# Mutations of a minibinder against a Lokiarchaeota MIT domain-containing protein

The target was an MIT domain-containing protein from a Lokiarchaeota archaeon.

Target sequence: MQAQSDQKLRAPTHLGLLLKEAGSIALQAVNLDKENHPASTIPLYLHAAHLILESTILLTNGQGRFDFVKKAEEYLHRAKALIAQEITRNAEDNRKVTQIVDMSR

Starting binder sequence: PDLLDVLVDVAFDSIGSEKDRKKVKKYVEIIKKSKGKKSEKALKKIKKILEKNGSENDEIGDVLVEMLEEYIEEKNKQ

Folding the sequences together gives this model.
């Protein structure tokens, strides 16, 4: 019994606002990801995924909750991959610095 | 694979016309690849298809249209 959305056709809803914000942030994340800016990209994917997951609480069974959860998981997996790449790169940089110091001795 | 693709699939989940679903996906790709008049025309086509299919998934359809409008506006700034 969800009659309140019928009062004003096409009025904004909380679900609509969450998904619109998530989409805007995801677009920014994808663009920064393409430009290889991982420090800026990581929090945007996490934020977009968070907003999508919040929106799934408002979905009914017929509105594709699993599809939205799946998309949020994709953004989380991409953020995790970028974090792992940054950890690996930092470890490689530290090894190179150690190598240079050792050679100067 | 962005949120637009998920919104299309969800908005058309209860629609029996596979042709309409494919048309909307095609118009979304045109919007992604084009600017200006071509993108605006593609959006008009999407709106007509959503209106033809009635009030089912109206909320998700509205979000799809709003996001496509924002996407077009953002591309036009570039």
């Amino acid at each position: 019994m969800q009659a309140q959305s019928d009062q004003k056709l096409r009025a904004p809803t909380h679900l609509g606002l969450l998904l619109k914000e998530a989409g805007s942030i995801a677009l920014q994340a994808v663009n920064l990801d393409k430009e290889n800016h991982p420090a800026s990209t990581i929090p945007l994917y996490l934020h977009a995924a968070h907003l999508i997951l919040e929106s799934t609480i408002l979905l009914t069974n017929g509105q594709g909750r699993f599809d939205f959860v799946k998309k949020a998981e994709e953004y989380l997996h991409r953020a995790k991959a970028l974090i792992a790449q940054e950890i690996t790169r930092n470890a490689e940089d530290n090894r190179k610095v150690t190598q240079i110091v050792d050679m100067s001795r | 694979p962005d949120l637009l693709d998920v919104l299309v699939d969800v908005a058309f989940d209860s629609i029996g016309s596979e042709k309409d679903r494919k048309k909307v996906k095609k118009y979304v790709e045109i919007i992604k690849k084009s600017k200006g008049k071509k993108s605006e025309k593609a959006l008009k086509k999407i709106k007509k298809i959503l209106e033809k299919n009635g009030s089912e998934n109206d909320e998700i359809g509205d979000v799809l249209v709003e996001m496509l409008e924002e996407y077009i506006e953002e591309k036009n700034k570039q």

All structures and binding outcomes here were predicted by computation, not measured.

## Pro1 to Glu, Leu3 to Phe, Glu59 to Met, Val63 to Lys

The starting binder, the first baseline, had no reliable pose, so these four residues had no assignable contacts. With the mutations, the binder was predicted to bind less tightly. Its placement stayed uncertain, leaving the result unexplained, and the candidate was dropped.

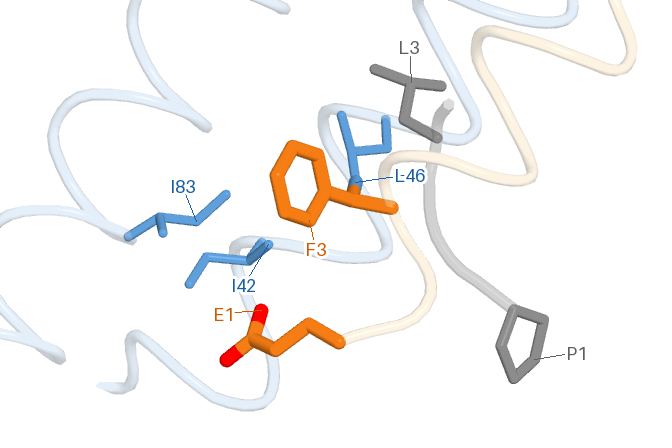
Leu3 to Phe and Pro1 to Glu, with the old binder overlaid on the new pose, show old side chains in gray, new in orange, and target Ile42, Leu46 and Ile83 in blue. Dashes in these pictures mark polar contacts in a single prediction; the text counts only contacts that most of the models share.

## Leu3 to Phe

Binder Leu3, in helix 1 and without defined partners, was next mutated alone. Modelling suggested far better binding, and this candidate became the baseline. The binder now had a definite pose, with Phe3 against target Gly23, Ile52 and Phe68. Glycine leaves a hollow on a helix surface, and the broad ring probably filled it better than leucine.

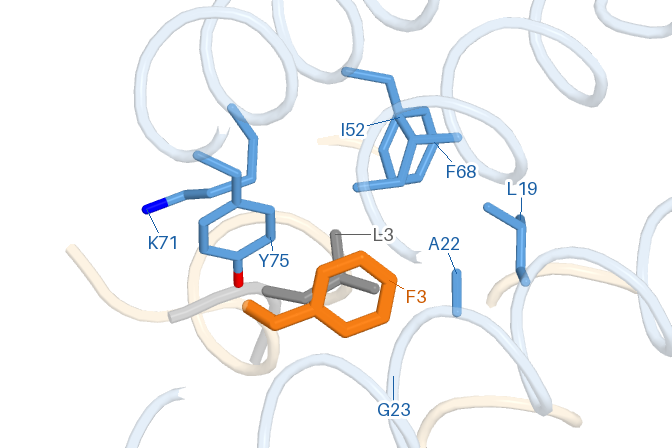
Leu3 to Phe is shown with target residues including Gly23, Ile52 and Phe68.

## Val6 to Phe

One turn along helix 1, binder Val6 lay against target Asp67, Phe68 and Lys71. Phenylalanine was predicted to leave the binder holding less tightly, and was not kept. The ring met the same partners, but binder Phe3 and Leu7 lost target Phe68, while binder Val10 traded target Gly64 for Asp67. In this setting, the added bulk may have disturbed its neighbors' packing.

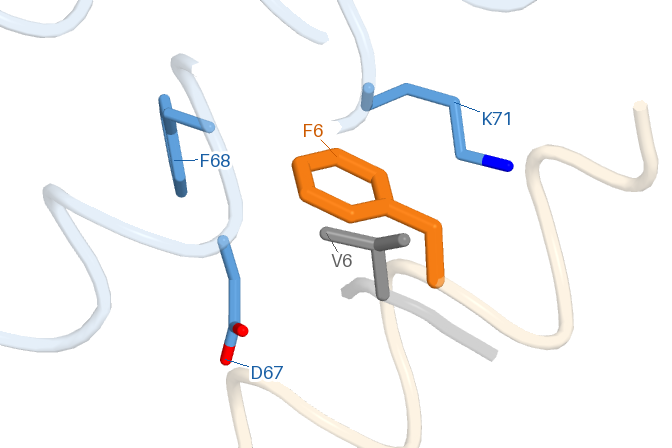
Val6 to Phe is shown with target Asp67, Phe68 and Lys71.

## Val6 to Phe, Asp13 to Lys, Glu29 to Lys, Glu66 to Asp

Binder Val6 had the contacts just described, while Asp13 touched target Gln63 and hydrogen-bonded to the Gly64 backbone. Binder Glu29, in helix 2, had no lasting contact, and Glu66, in helix 4, formed a salt bridge with target Lys20. Under these mutations, predicted affinity moved sharply upward, and all four entered the baseline.

In a shifted pose, binder Lys13 formed a salt bridge with target Asp67. Binder Phe6 kept valine's partners, Lys29 stayed free, and Asp66 touched target Lys20 without a bridge. Binder Phe3 exchanged target Phe68 for Lys71 and Tyr75, and binder Leu4 reached target Leu27, while contacts with target Gly64 and Arg10 lapsed. Reversing a charge near target Asp67 plausibly helped, but no single mutation could be credited.

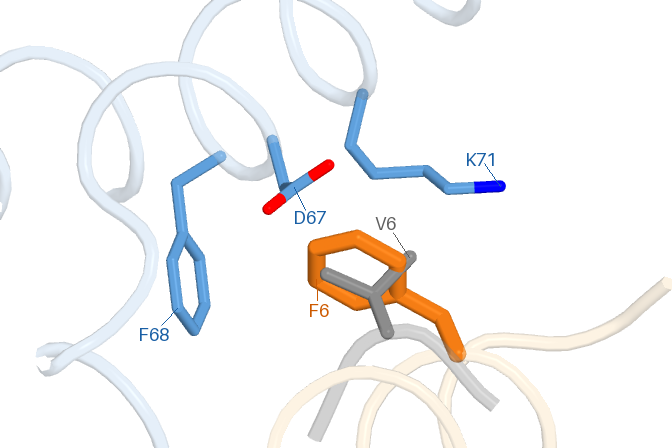
Val6 to Phe appears in this combination beside target Asp67, Phe68 and Lys71.

## Leu7 to Trp, Val10 to Leu, Val63 to Ala, Glu70 to Ala

Binder Leu7 and Val10 rested on target Phe68. In helix 4, Val63 covered target Gly16, Leu19 and Lys20, and binder Glu70 formed a salt bridge with that lysine. The mutations made for a far worse predicted binder and were discarded. No dependable pose remained. Crowding along helix 1, lost packing on helix 4 and the missing charge could each have contributed.

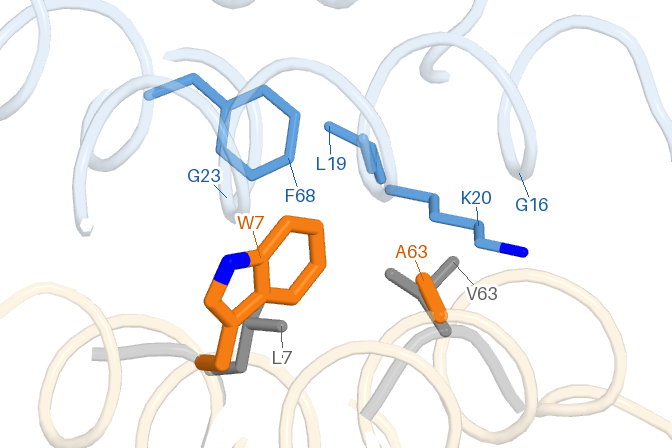
Val63 to Ala and Leu7 to Trp are shown with target Gly16, Leu19, Lys20, Gly23 and Phe68.

## Val63 to Thr

Binder Val63, over target Gly16, Leu19 and Lys20, became threonine, similar in shape but polar. This greatly hurt computed binding, so valine stayed. Thr63 lost target Lys20, and the pose moved, taking binder Phe3 off target Lys71 and Tyr75 and binder Leu4 off target Leu27. A hydroxyl was probably ill suited to this largely nonpolar patch.

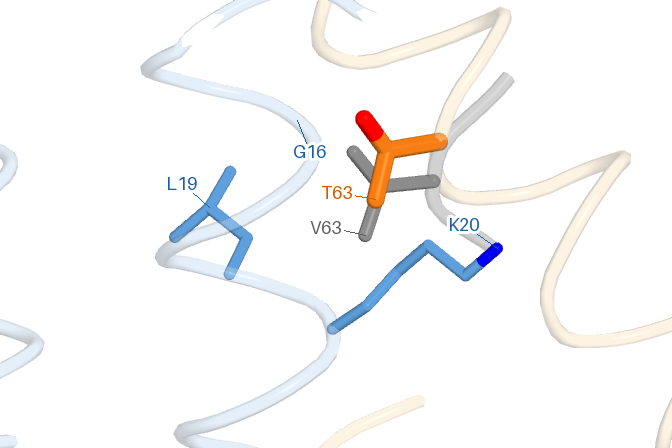
Val63 to Thr is shown with target Gly16, Leu19 and Lys20.

## Val63 to Ile

The same valine, on the same patch, was lengthened by one carbon. With isoleucine, the modelled binder appeared to bind far less tightly, and the baseline stood. Ile63 touched target Leu15, Gly16 and Leu19 but not Lys20, and binder Phe3 and Leu4 lost the same partners as with threonine. The site apparently selected for size as well as hydrophobicity, with a small mismatch displacing the whole binder.

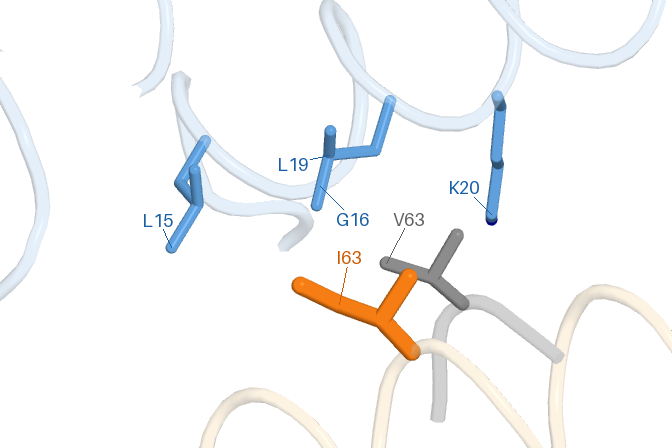
Val63 to Ile is shown with target Leu15, Gly16, Leu19 and Lys20.

## Asp2 to Ser, Phe6 to Val, Val10 to Ile, Met67 to Ile

Binder Asp2 touched target Leu27, and binder Met67 spanned target Lys20, Gly23 and Leu27. Binder Phe6 and Val10 shared target Phe68, the former also meeting target Asp67 and Lys71. Modelling suggested much poorer binding, and the candidate was set aside.

The pose shifted, and Ser2 and Ile67 only grazed the target, although Val6 kept its partners and Ile10 added target Gly64. Binder Leu4 lost target Leu27, and binder Ile60 lost target Phe68. Branched isoleucine may have lacked methionine's flexible reach, though that mutation was not isolated.

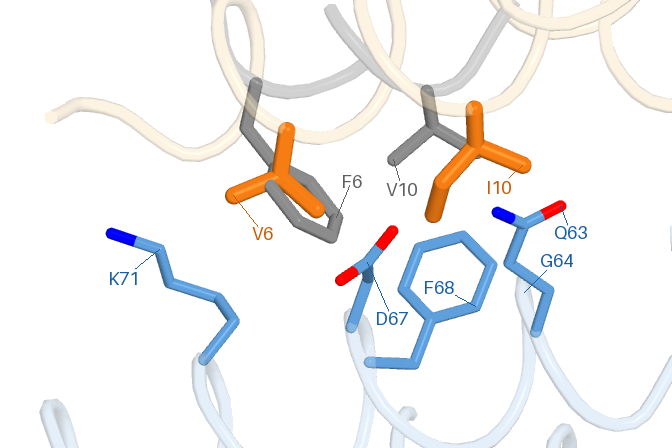
Phe6 to Val and Val10 to Ile are shown with target Gln63, Gly64, Asp67, Phe68 and Lys71.

## Ile15 to Met

Binder Ile15, in helix 1, made no persistent target contact. Methionine was expected to leave the binder holding about as tightly, and was not adopted. It too stayed clear of the target, which probably explained the indifference.

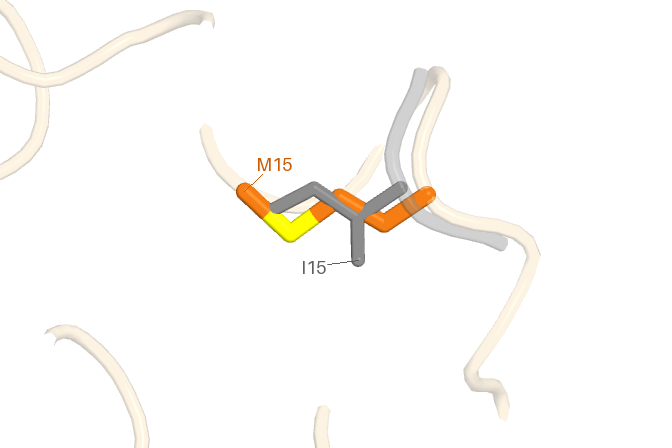
Ile15 to Met is shown with no target residue near enough to draw.

## Phe3 to Thr, Glu59 to Asp, Asp62 to Glu, Asp66 to Trp

Binder Phe3 sat among target Gly23, Ala26, Ile52, Lys71 and Tyr75. Binder Glu59 hydrogen-bonded to target Thr13 and touched target Leu15, binder Asp62 was free, and binder Asp66 met target Lys20. Under these mutations, predicted affinity fell steeply, and none was kept. The binder could no longer be placed reliably. Losing the ring at position 3 was a likely cause, though the other changes may have contributed.

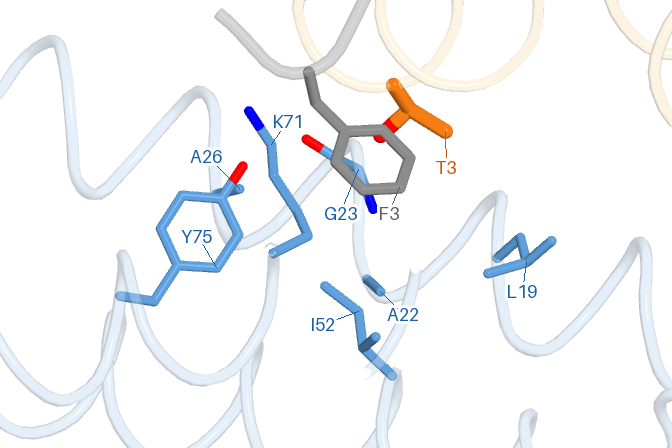
Phe3 to Thr is shown with target residues including Gly23, Ala26, Ile52 and Tyr75.

## Phe3 to Leu, Phe6 to Val, Lys13 to Asn, Glu70 to Gln

This candidate removed the binder's rings beside target Gly23 and Phe68, along with its salt bridges to target Asp67 and Lys20. The combination made for a much worse predicted binder and was rejected. No clear pose emerged. That echoed the starting binder, which also carried Leu3, but lost packing and lost charge could not be separated.

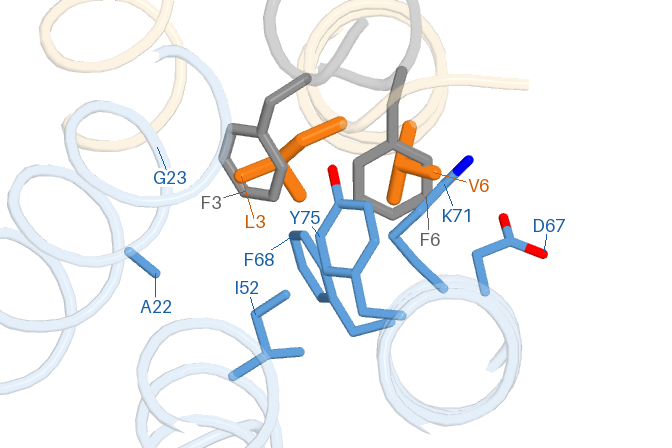
Phe3 to Leu and Phe6 to Val are shown with target residues including Gly23, Ile52, Asp67 and Phe68.

## Lys47 to Glu, Glu59 to Tyr, Val63 to Ile, Glu70 to Tyr

Binder Lys47, in helix 3, had no regular partner, whereas Glu59, Val63 and Glu70 lined the target from Thr13 to Lys20. The mutations badly hurt computed binding and were abandoned. The pose was too uncertain to yield contacts. Ile63, damaging by itself, may have sufficed, and the salt bridge to target Lys20 was also forfeited.

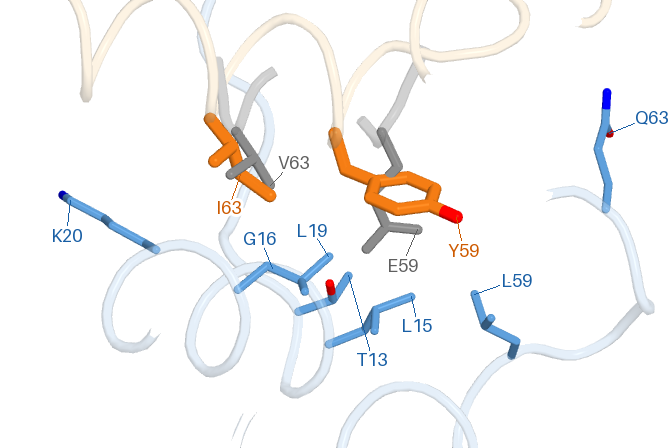
Val63 to Ile and Glu59 to Tyr are shown with target residues including Thr13, Leu15, Gly16 and Lys20.

## Lys32 to Phe

Binder Lys32, in helix 2, had no sustained contact with the target. With phenylalanine, the binder was predicted to bind far less tightly, so lysine stayed. Phe32 found no partner either, yet the pose moved. Binder Asp2 gained polar contacts with target Lys71 and Tyr75, while binder Phe3 lost that lysine and binder Leu4 lost target Leu27. The contacts did not explain how a remote mutation caused this.

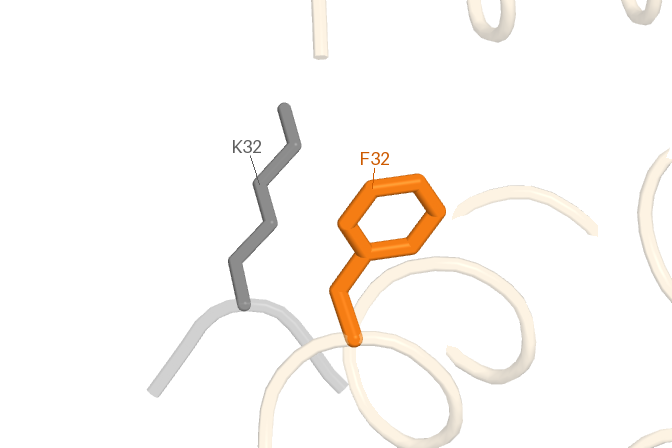
Lys32 to Phe is shown with no target residue within drawing range.

## Ser14 to Lys

Binder Ser14, in helix 1, lacked a consistent target partner. Modelling lysine there suggested essentially unchanged binding, and the baseline was retained. Lys14 merely brushed target Gly62, probably too lightly to matter.

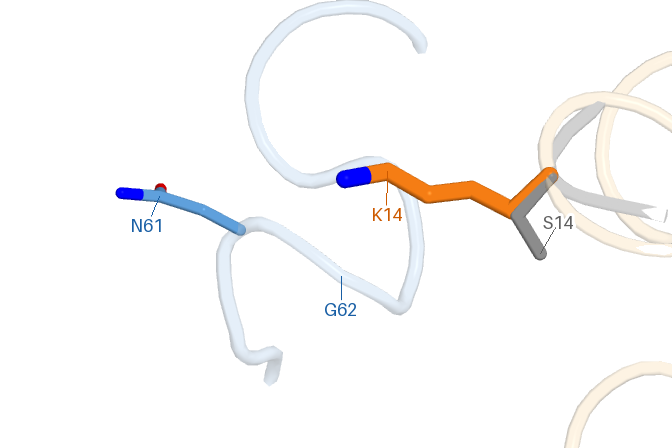
Ser14 to Lys is shown with target Asn61 and Gly62.

## Leu4 to Ala

Binder Leu4, in helix 1, leaned on target Leu27. Alanine was predicted to leave the binder holding much less tightly, and was not carried forward. Ala4 made no stable contact, and the pose shifted. The paired leucines probably braced this end of the helix across a gap that a methyl group could not span.

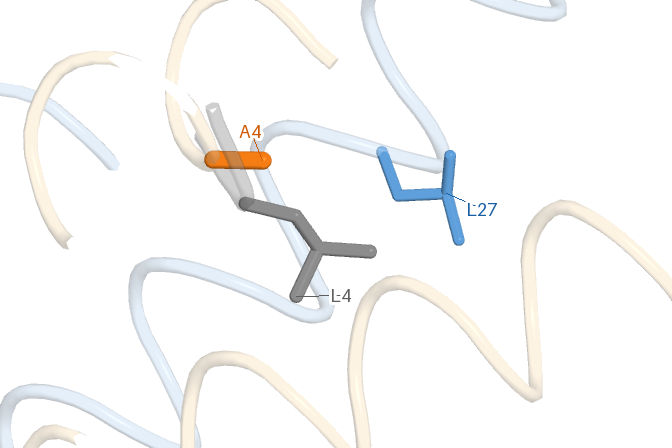
Leu4 to Ala is shown with target Leu27.

## Glu59 to Leu

Binder Glu59, in helix 4, touched target Thr13 and Leu15, hydrogen-bonding to the former. Under the mutation, predicted affinity hardly moved, and glutamate stayed. The new leucine kept only target Leu15, while binder Val10 gained target Asp67. The hydrogen bond may have been worth little, or nonpolar packing may have offset its loss.

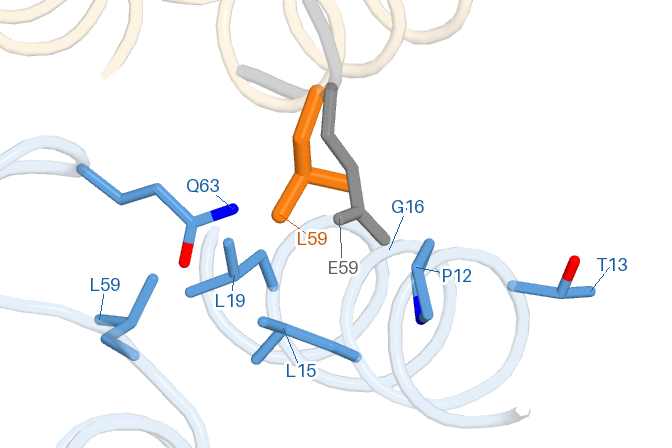
Glu59 to Leu is shown with target residues including Thr13, Leu15 and Leu19.

## What the predictions favored

The best design carried Leu3 to Phe, Val6 to Phe, Asp13 to Lys, Glu29 to Lys and Glu66 to Asp. It had a confidently modelled interface and was predicted to bind far better than the start.

Final binder sequence: PDFLDFLVDVAFKSIGSEKDRKKVKKYVKIIKKSKGKKSEKALKKIKKILEKNGSENDEIGDVLVDMLEEYIEEKNKQ

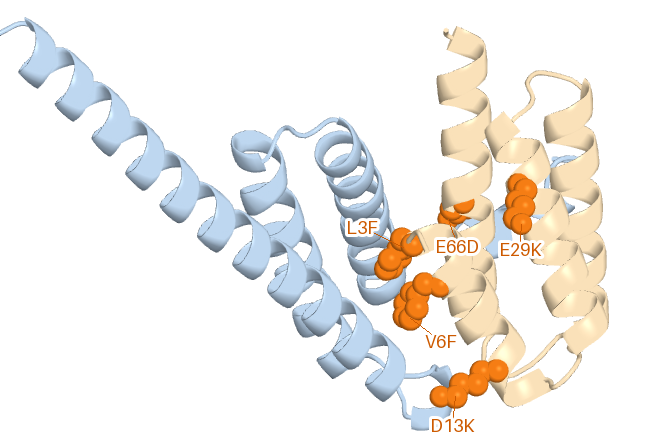
The final complex shows the target in pale blue and the binder in pale orange, with side chains that differ from the start as orange spheres.

The predictions favored a close-fitting nonpolar face on binder helices 1 and 4. Single mutations gave the firmest evidence, supporting phenylalanine at position 3 over target Gly23 and Ile52, leucine at 4 against target Leu27, and compact valine at 63 over target Gly16 and Leu19.

Other preferences rested on combined mutations and were less certain. Binder Phe6, Leu7 and Val10 joined Ile60 around target Phe68, although Phe6 was unfavorable when added alone, and binder Met67 reached across target Gly23. Complementary charges flanked this face, with binder Lys13 opposite target Asp67 and binder Glu70 opposite target Lys20. Binder positions 14, 15 and 59 tolerated the single mutations tried.

The predictions argued against removing the ring at binder position 3, shortening position 4, or making position 63 polar or larger. They also disfavored phenylalanine at 32, a warning that a position away from the interface was not necessarily free to change.